# Binder substitutions against carbon-monoxide dehydrogenase medium subunit

The target is the carbon-monoxide dehydrogenase medium subunit.

Target sequence: MRSFLPDYAIQAPGTLAEALGILAAEPGAWTPIAGGTDLMVLFNAGRLPGRRLLDISRIYELRGIEDDPSRLSLGSLITYSELLEQRAVHQFFPNLVKSARATGALAIQNRGTLGGNIVNASPAADTPPSLLAYGAEVQLVSVRGSRWVPYDAFHLDYKKMDLAPDELVARIRLPKPQGLGFHFYRKVGTRQAQAISKVCLAAYARIEDRVVTELRVGLGSVAPVPLRARRAEAAVAGHPLEALPIEEARRAVLEDISPIDDIRASAHYRRVVTGNVLAQMLTELGQSRFTPGHP

Starting binder: MKYTVDIYVQRDGNRLSASFPIRDEKGNETFLHGNYEIKSEKDLKKFLNFIYDVAEQYLPDDKEKQKYILDKVFDIIR

In silico complex, binder last:
């Protein structure tokens, strides 16, 4: 039997340096993939990403976890199942736990990688809102060295990334929340579990002396890219829990998003739901009683 | 309103953290955490006050769950 891929070329370098050399020699010619199991699934579905494939699954430098007191650093080949096994993820990044569990069936969780999710760049992906809420940074590597990019600056437009043709995503790092924090995650979809989002909102707020000193809101399914709700964030930051400007923030978030009509929902529906979920999040945040010690 | 509350605690040297998944009756879930490096009695007080505030606000009538939470926290302090 002829190969399923008679016109396909596959290279499987054992080291990062080899992979980067291949990308540098022929920029844009090679599409990274995360191993043979994913290749066979995509091939059988007729969804191979290109004809020249770079199998990065054997590259040790793209795996592993570094758990420091101030941050968690994850290799781009970490699977969702591996991510869910990490105590530090459960302890510090519960929105990431919820988004990892929402990403699909257990078999997909066992094979899907964090790096693959990021570079696939689906506007409806469930993990990017959590990464945005947590101030994630992405390490991009090439033969020229490495650079860290804030994740909120990584997606430039629909399926366009700040990722050069000779670069790989090597690591994702998350600063550990310090002090008192509030986390909120909500995915709005069909009634069935693990449905693709109509709207996804992930939020993180830092509270000091009953004041919201920082708010990060990551949104999915409401623009061509996952995005931060910067106007809504600015409306809330600096306010006391007792006086959060919920209606101002609801109005502001409508200026942050650019939803479209599709088979899952109308743009109007997405605007209304985004505003309502933001208001729900702020209502719950304002109901939190973080009282400093009493005499 | 009635809440389902659980807790995850961790100690790493002088760093104490506690994280609370909180679910309301509608199934909405929020998550609160406190993560402090304990350099003084004041820092420990901030951490413990966070624990007491969560227990008082979300479990005012559930003494058994309050005791469970406090026991888990004191286990990592010792």
């Amino acid at each position: 039997m002829r190969s399923f891929l008679p016109d396909y070329a596959i290279q499987a370098p054992g080291t990062l340096a080899e992979a980067l050399g291949i990308l540098a020699a022929e920029p844009g010619a090679w599409t990274p993939i995360a191993g043979g199991t994913d290749l066979m699934v995509l091939f059988n579905a007729g969804r191979l990403p290109g004809r020249r494939l770079l199998d990065i699954s054997r590259i040790y430098e793209l795996r592993g976890i570094e758990d420091d007191p101030s941050r968690l650093s994850l290799g781009s080949l970490i699977t969702y199942s591996e991510l869910l096994e990490q105590r530090a993820v459960h302890q510090f990044f519960p929105n990431l736990v919820k988004s990892a569990r929402a990403t699909g069936a257990l078999a997909i969780q066992n094979r899907g990688t964090l790096g693959g999710n990021i570079v696939n760049a689906s506007p409806a992906a469930d993990t990017p809102p959590s990464l945005l809420a947590y101030g994630a940074e992405v390490q991009l590597v090439s033969v020229r060295g490495s650079r860290w990019v804030p994740y909120d600056a990584f997606h430039l437009d629909y399926k366009k990334m700040d990722l050069a043709p000779d670069e790989l995503v090597a690591r994702i790092r998350l600063p550990k929340p310090q002090g008192l924090g509030f986390h909120f995650y909500r995915k709005v979809g069909t009634r069935q579990a693990q449905a693709i989002s109509k709207v996804c909102l992930a939020a993180y707020a830092r509270i000091e002396d009953r004041v919201v000193t920082e708010l990060r809101v990551g949104l999915g399914s409401v623009a061509p890219v996952p995005l931060r709700a910067r106007r809504a964030e600015a409306a809330v930051a600096g306010h006391p829990l007792e006086a959060l400007p919920i209606e101002e923030a609801r109005r502001a978030v409508l200026e942050d998003i650019s939803p479209i009509d599709d088979i899952r929902a109308s743009a109007h529906y997405r605007r209304v739901v985004t505003g309502n979920v933001l208001a729900q999040m702020l209502t719950e945040l304002g109901q939190s009683r973080f009282t400093p010690g009493h005499p | 309103m009635k809440y389902t509350v659980d807790i995850y605690v961790q100690r790493d040297g002088n760093r104490l953290s506690a994280s609370f998944p909180i679910r309301d009756e509608k199934g909405n879930e929020t998550f609160l955490h406190g993560n402090y490096e304990i350099k003084s009695e004041k820092d420990l007080k901030k951490f413990l006050n966070f624990i007491y505030d969560v227990a008082e606000q979300y479990l005012p009538d559930d003494k058994e769950k309050q005791k469970y939470i406090l026991d888990k926290v004191f286990d990592i302090i010792r």

All structures and outcomes here are computed predictions, not experimental measurements.

## Round 1: Q10F and N35F

Problem: Binder Q10, in strand 1, grazes target Q91 and F92. Binder N35, in strand 3, rests against target F92 and hydrogen-bonds to the backbones of P177 and G179. Is making both phenylalanine a predicted gain, loss or neutral change?

Solution: A loss, so the starting design remains the baseline. No reliable binding arrangement emerges. Removing the N35 amide may cost a hydrogen bond, but neither substitution is isolated.

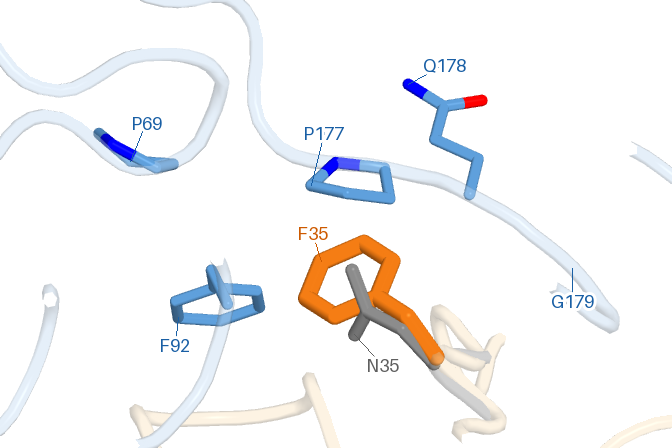
N35F near target F92, P177 and G179, with the old side chain gray, the new one orange and target residues blue. The close-ups each come from a single predicted structure, whose polar contacts are dashed; the text goes by what most predictions agree on, which may be fewer bonds.

## Round 2: R15N

Problem: Binder R15, in strand 2, hydrogen-bonds to target Q178. Does asparagine damage the interface?

Solution: Yes, predicted binding suffers, and R15 stays. The variant cannot be placed confidently on the target. Asparagine may lack the reach of arginine.

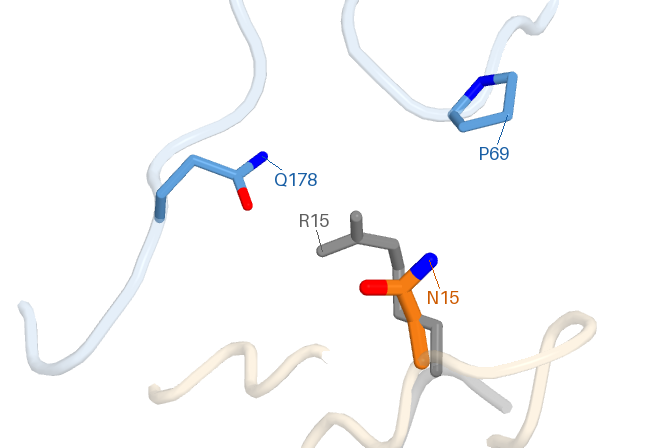
R15N overlaid on the baseline pose, beside target P69 and Q178.

## Round 3: N28E and H33F

Problem: In binder strand 3, N28 brushes target Q280 and E284. Binder H33 lies against target P177, G181, H183 and Y204, pairing backbones with G181 and hydrogen-bonding to H183. Do N28E and H33F make the binder stickier?

Solution: No, it is predicted to be less sticky, and both are dropped. The bound arrangement is uncertain. Added negative charge near target E284 or lost polarity facing H183 could be responsible.

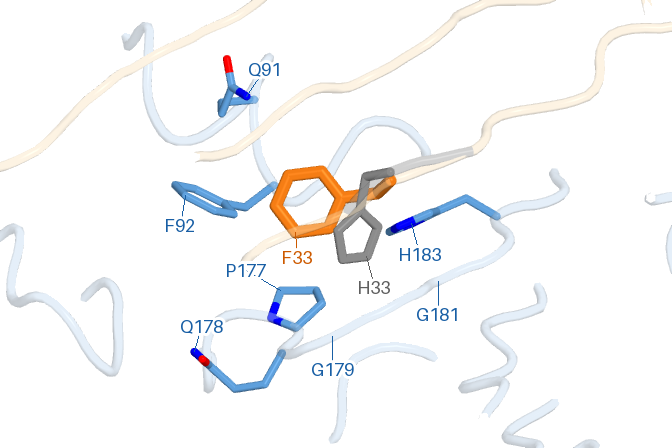
H33F overlaid on the baseline pose, near target F92, P177, G181 and H183.

## Round 4: T30F

Problem: Binder T30, in strand 3, sits against target F182 and E284. Does binding go up, go down or stay flat with phenylalanine?

Solution: Up, by a large predicted margin, and T30F joins the baseline. F30 keeps the same partners, and its larger nonpolar side chain probably covers them better. Elsewhere, binder F31 gains contact with target K98, while binder H33 loses its hydrogen bond to target H183.

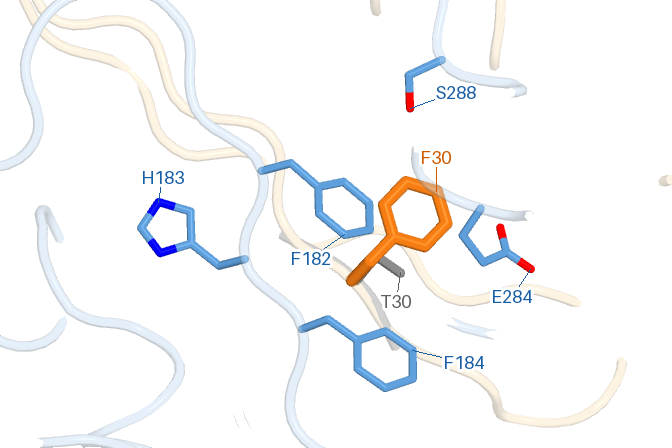
T30F among target F182, F184, E284 and S288.

## Round 5: G34A

Problem: Binder G34, in strand 3, only skims target G179. What is alanine's expected effect on binding?

Solution: Positive, and strongly so, making this the new baseline. A34 merely grazes target G179 and L180, so its own contacts do not explain the gain. Alanine may steady the strand by restricting a flexible backbone while adding little bulk. Binder H33 and D53 also pick up packing with target G181 and R289, respectively.

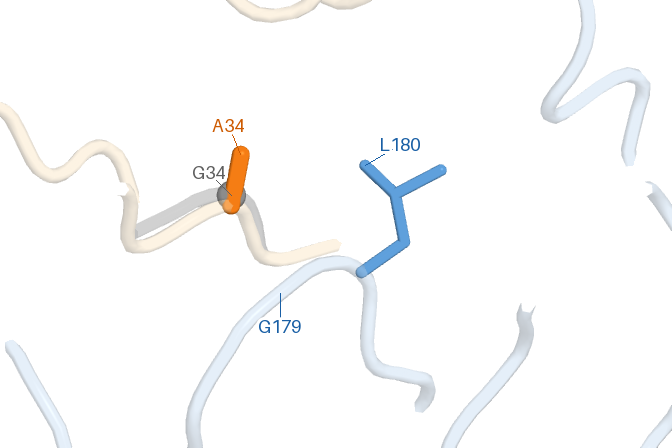
G34A beside target G179 and L180.

## Round 6: S19L and H33S

Problem: Binder S19, in strand 2, touches target Q91. Binder H33 now lies against target F92, P177 and G181. What happens to binding with S19L and H33S?

Solution: It is predicted to improve, and both carry forward. L19 meets target P94. S33 gives up the ring's packing, keeps the backbone pairing with target G181 and restores a hydrogen bond to H183. Leucine covering a nonpolar proline and serine supplying a polar partner could each help, but their contributions cannot be separated.

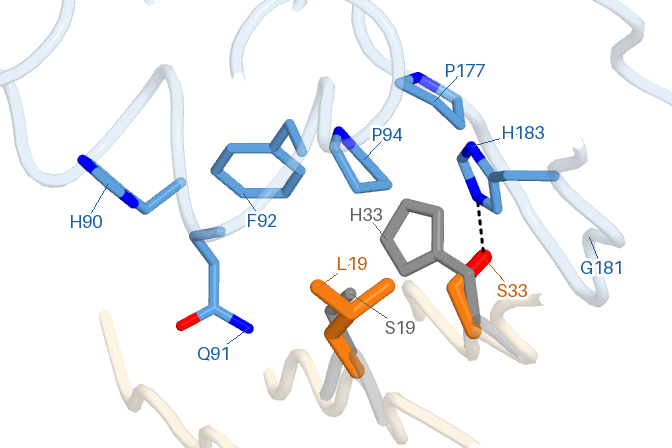
H33S and S19L with target Q91, F92, P94, G181 and H183.

## Round 7: Q10L

Problem: Binder Q10 now rests against target Q91. Is leucine at this strand 1 position a gain, a loss or neutral for binding?

Solution: Neutral in the prediction, so Q10 stays. L10 reaches target R87, Q91 and F92, while binder R15 loses its bond to target Q178. Touching more residues does not necessarily improve a design.

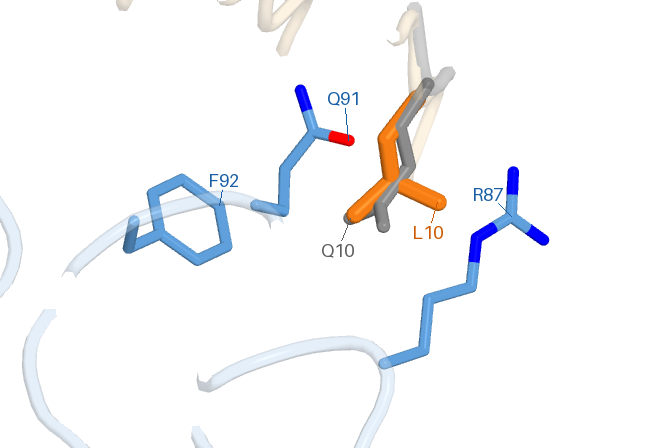
Q10L beside target R87, Q91 and F92.

## Round 8: F31V and A34Q

Problem: In strand 3, binder F31 contacts target P94, K98 and H183, pairing backbones with H183. Binder A34 lightly touches target G179 and L180. Do F31V and A34Q harm the interface?

Solution: Yes, binding is expected to suffer, and neither is kept. V31 loses only target K98, while Q34 presses against target L180. Binder R15 also loses its bond to target Q178. Either the missing ring or crowding at position 34 could be the cause.

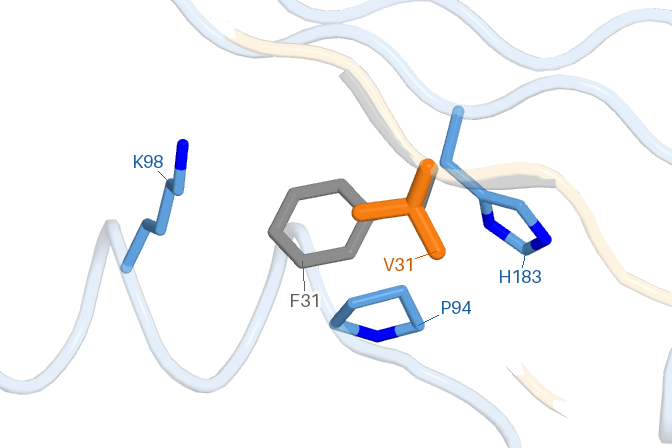
F31V with target P94, K98 and H183.

## Round 9: A18I

Problem: Binder A18, in strand 2, has only a glancing contact with target Q91. Does isoleucine make the binder stickier?

Solution: No, it is modelled as about equally sticky, and A18 remains. I18 still hardly reaches target Q91, suggesting that its extra bulk adds little to the interface.

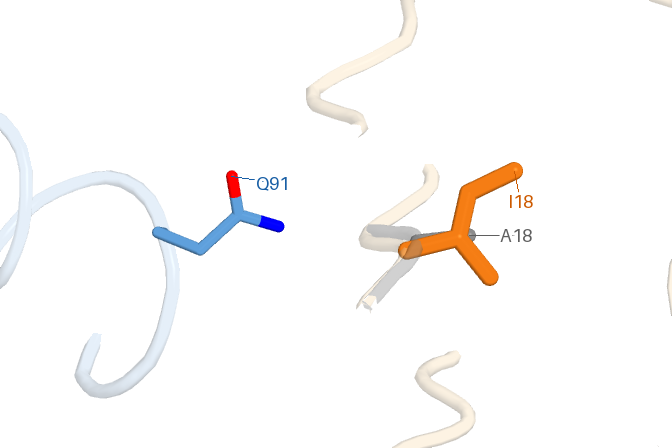
A18I near target Q91.

## Round 10: V9P and Y36F

Problem: Binder V9, in strand 1, brushes target Q91, and binder Y36, in strand 3, covers target G179 and L180. Is binding up, down or flat after V9P and Y36F?

Solution: Flat, as computed, and the baseline stands. P9 and F36 keep the same contacts, so the tyrosine hydroxyl looks dispensable. Proline often disrupts strands but appears tolerated in this pair.

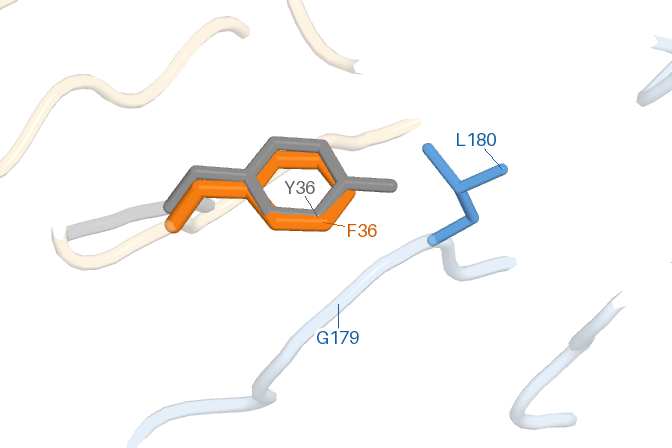
Y36F beside target G179 and L180.

## Round 11: S33D

Problem: Binder S33 pairs backbones with target G181 and hydrogen-bonds to H183. What is the predicted effect of aspartate on binding?

Solution: Neutral, so S33 stays. D33 keeps those bonds, adds another to the target G181 backbone and packs against both residues. The cost of partly burying a charge may offset these additions.

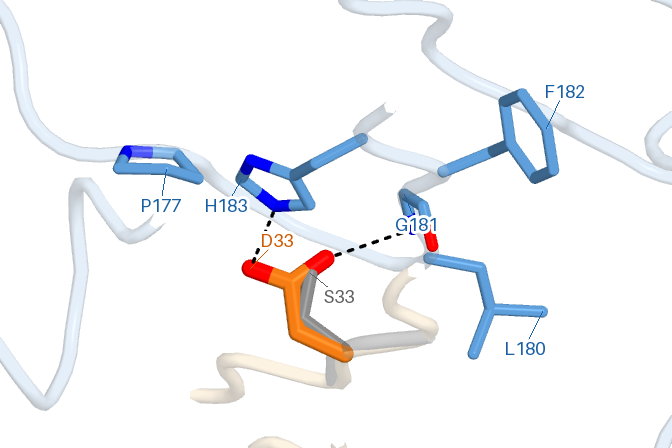
S33D among target P177, G181, F182 and H183.

## Round 12: F31Y

Problem: Binder F31 lies against target P94, K98 and H183. What happens to binding if it becomes tyrosine?

Solution: Predicted binding is roughly unchanged, and F31 is retained. Y31 preserves the packing and backbone pairing, and its hydroxyl apparently finds no useful partner.

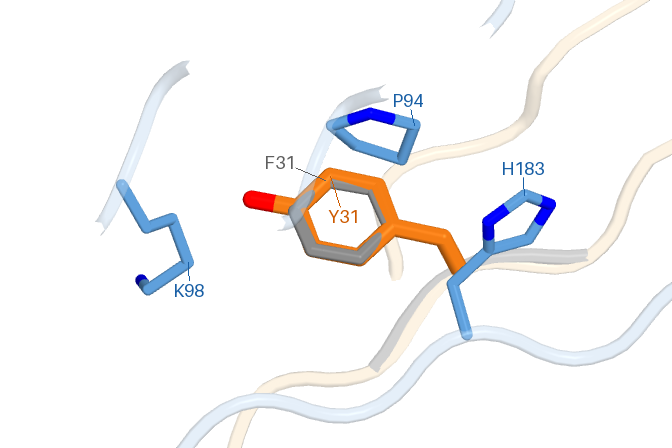
F31Y with target P94, K98 and H183.

## Round 13: L32K

Problem: Binder L32, in strand 3, nestles against target F182 and F290. Is lysine a gain, a loss or neutral for binding?

Solution: Neutral by prediction, leaving the baseline as it is. K32 loses target F182 but keeps F290, perhaps because its long hydrocarbon stem partly replaces leucine. New hydrogen bonding from binder S17 to target Q91 may also compensate.

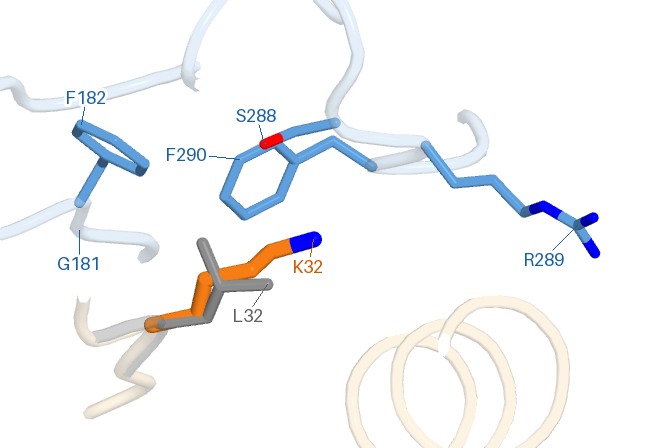
L32K near target F182, S288, R289 and F290.

## Round 14: F31V

Problem: Binder F31, which touches target P94, K98 and H183, now becomes valine with A34 left intact. Does this damage the interface?

Solution: No, binding is expected to hold, though the baseline keeps F31. V31 again loses target K98 while retaining P94 and H183. This points to A34Q, alone or in combination, as the liability in round 8, possibly because glutamine is too bulky beside target L180.

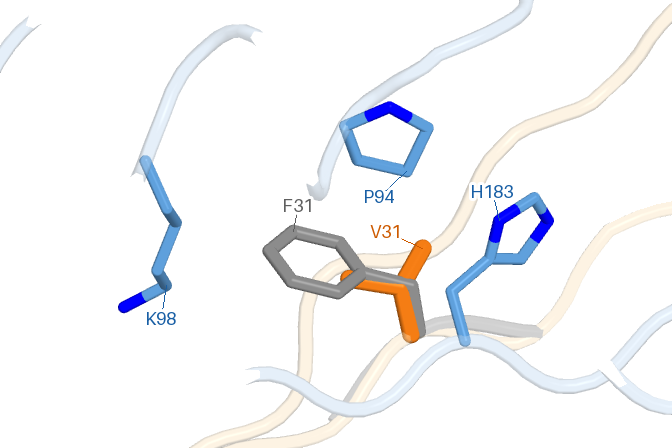
F31V beside target P94, K98 and H183.

## Round 15: F30I

Problem: Binder F30 rests on target F182 and E284. Is the binder stickier with isoleucine?

Solution: No, predicted stickiness is about equal, and F30 stays. I30 touches the same residues, suggesting that the gain over threonine comes from nonpolar bulk and does not require an aromatic ring.

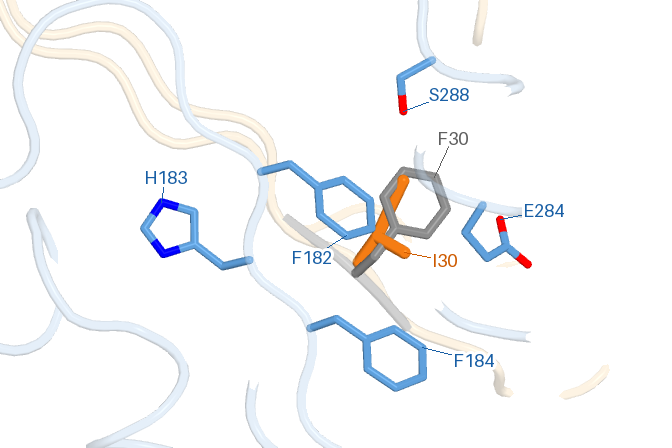
F30I among target F182, F184, E284 and S288.

## Round 16: N28H

Problem: Binder N28, in strand 3, now hydrogen-bonds to target Q280. Up, down or flat: where does binding go with histidine?

Solution: Flat in the prediction, so N28 remains. H28 makes the same bond, and either polar side chain seems able to serve.

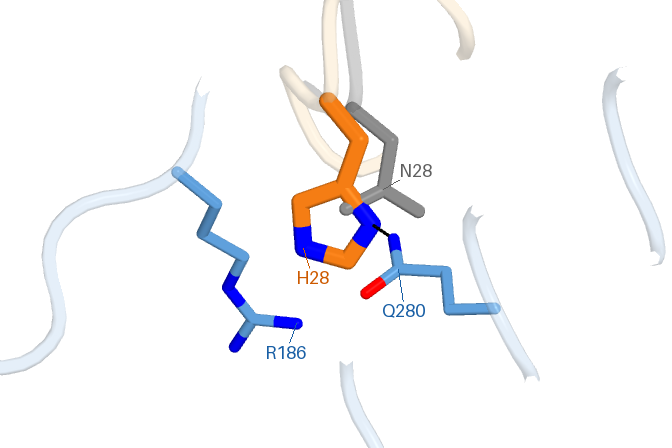
N28H near target R186 and Q280.

## Round 17: N49D

Problem: Binder N49, in helix 1, has no lasting contact with the target. What is aspartate's expected effect on binding?

Solution: Neutral, and it is not adopted. D49 just grazes target T291, probably too peripherally for its charge to matter.

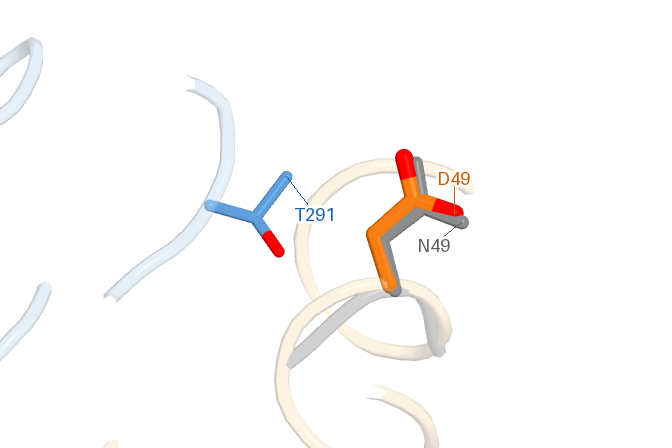
N49D near target T291.

## The resulting design

The best design is the baseline from round 6, carrying S19L, T30F, H33S and G34A. It is predicted to bind far better than the start, with a confidently modelled interface.

Final binder: MKYTVDIYVQRDGNRLSALFPIRDEKGNEFFLSANYEIKSEKDLKKFLNFIYDVAEQYLPDDKEKQKYILDKVFDIIR

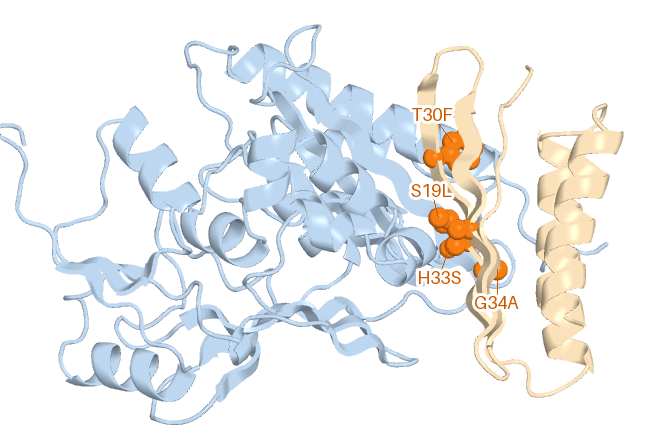
The whole final complex, with the target pale blue, the binder pale orange and side chains that differ from the start as orange spheres.

## What this target wants from a binder

The predictions favor a binder strand whose positions 31, 33 and 35 pair backbones with target H183, G181 and G179. The clearest gains come from a sizeable nonpolar residue at binder position 30, facing target F182, and from alanine in place of glycine at binder position 34. Phenylalanine and isoleucine both suit position 30. Binder L19 against target P94, together with a small polar residue at binder position 33 facing target H183, helps further.

Around this core, the favored design keeps binder R15 bonded to target Q178, binder E29 in a salt bridge with target K98, and binder F50 against target L180 and F290. Binder position 31 accepts phenylalanine, tyrosine or valine, and position 32 accepts leucine or lysine.

The predictions disfavor shortening binder R15 to asparagine and, by inference, placing glutamine at position 34. Phenylalanine at binder positions 10, 33 or 35 and glutamate at 28 also call for caution, although each appears only as part of a pair.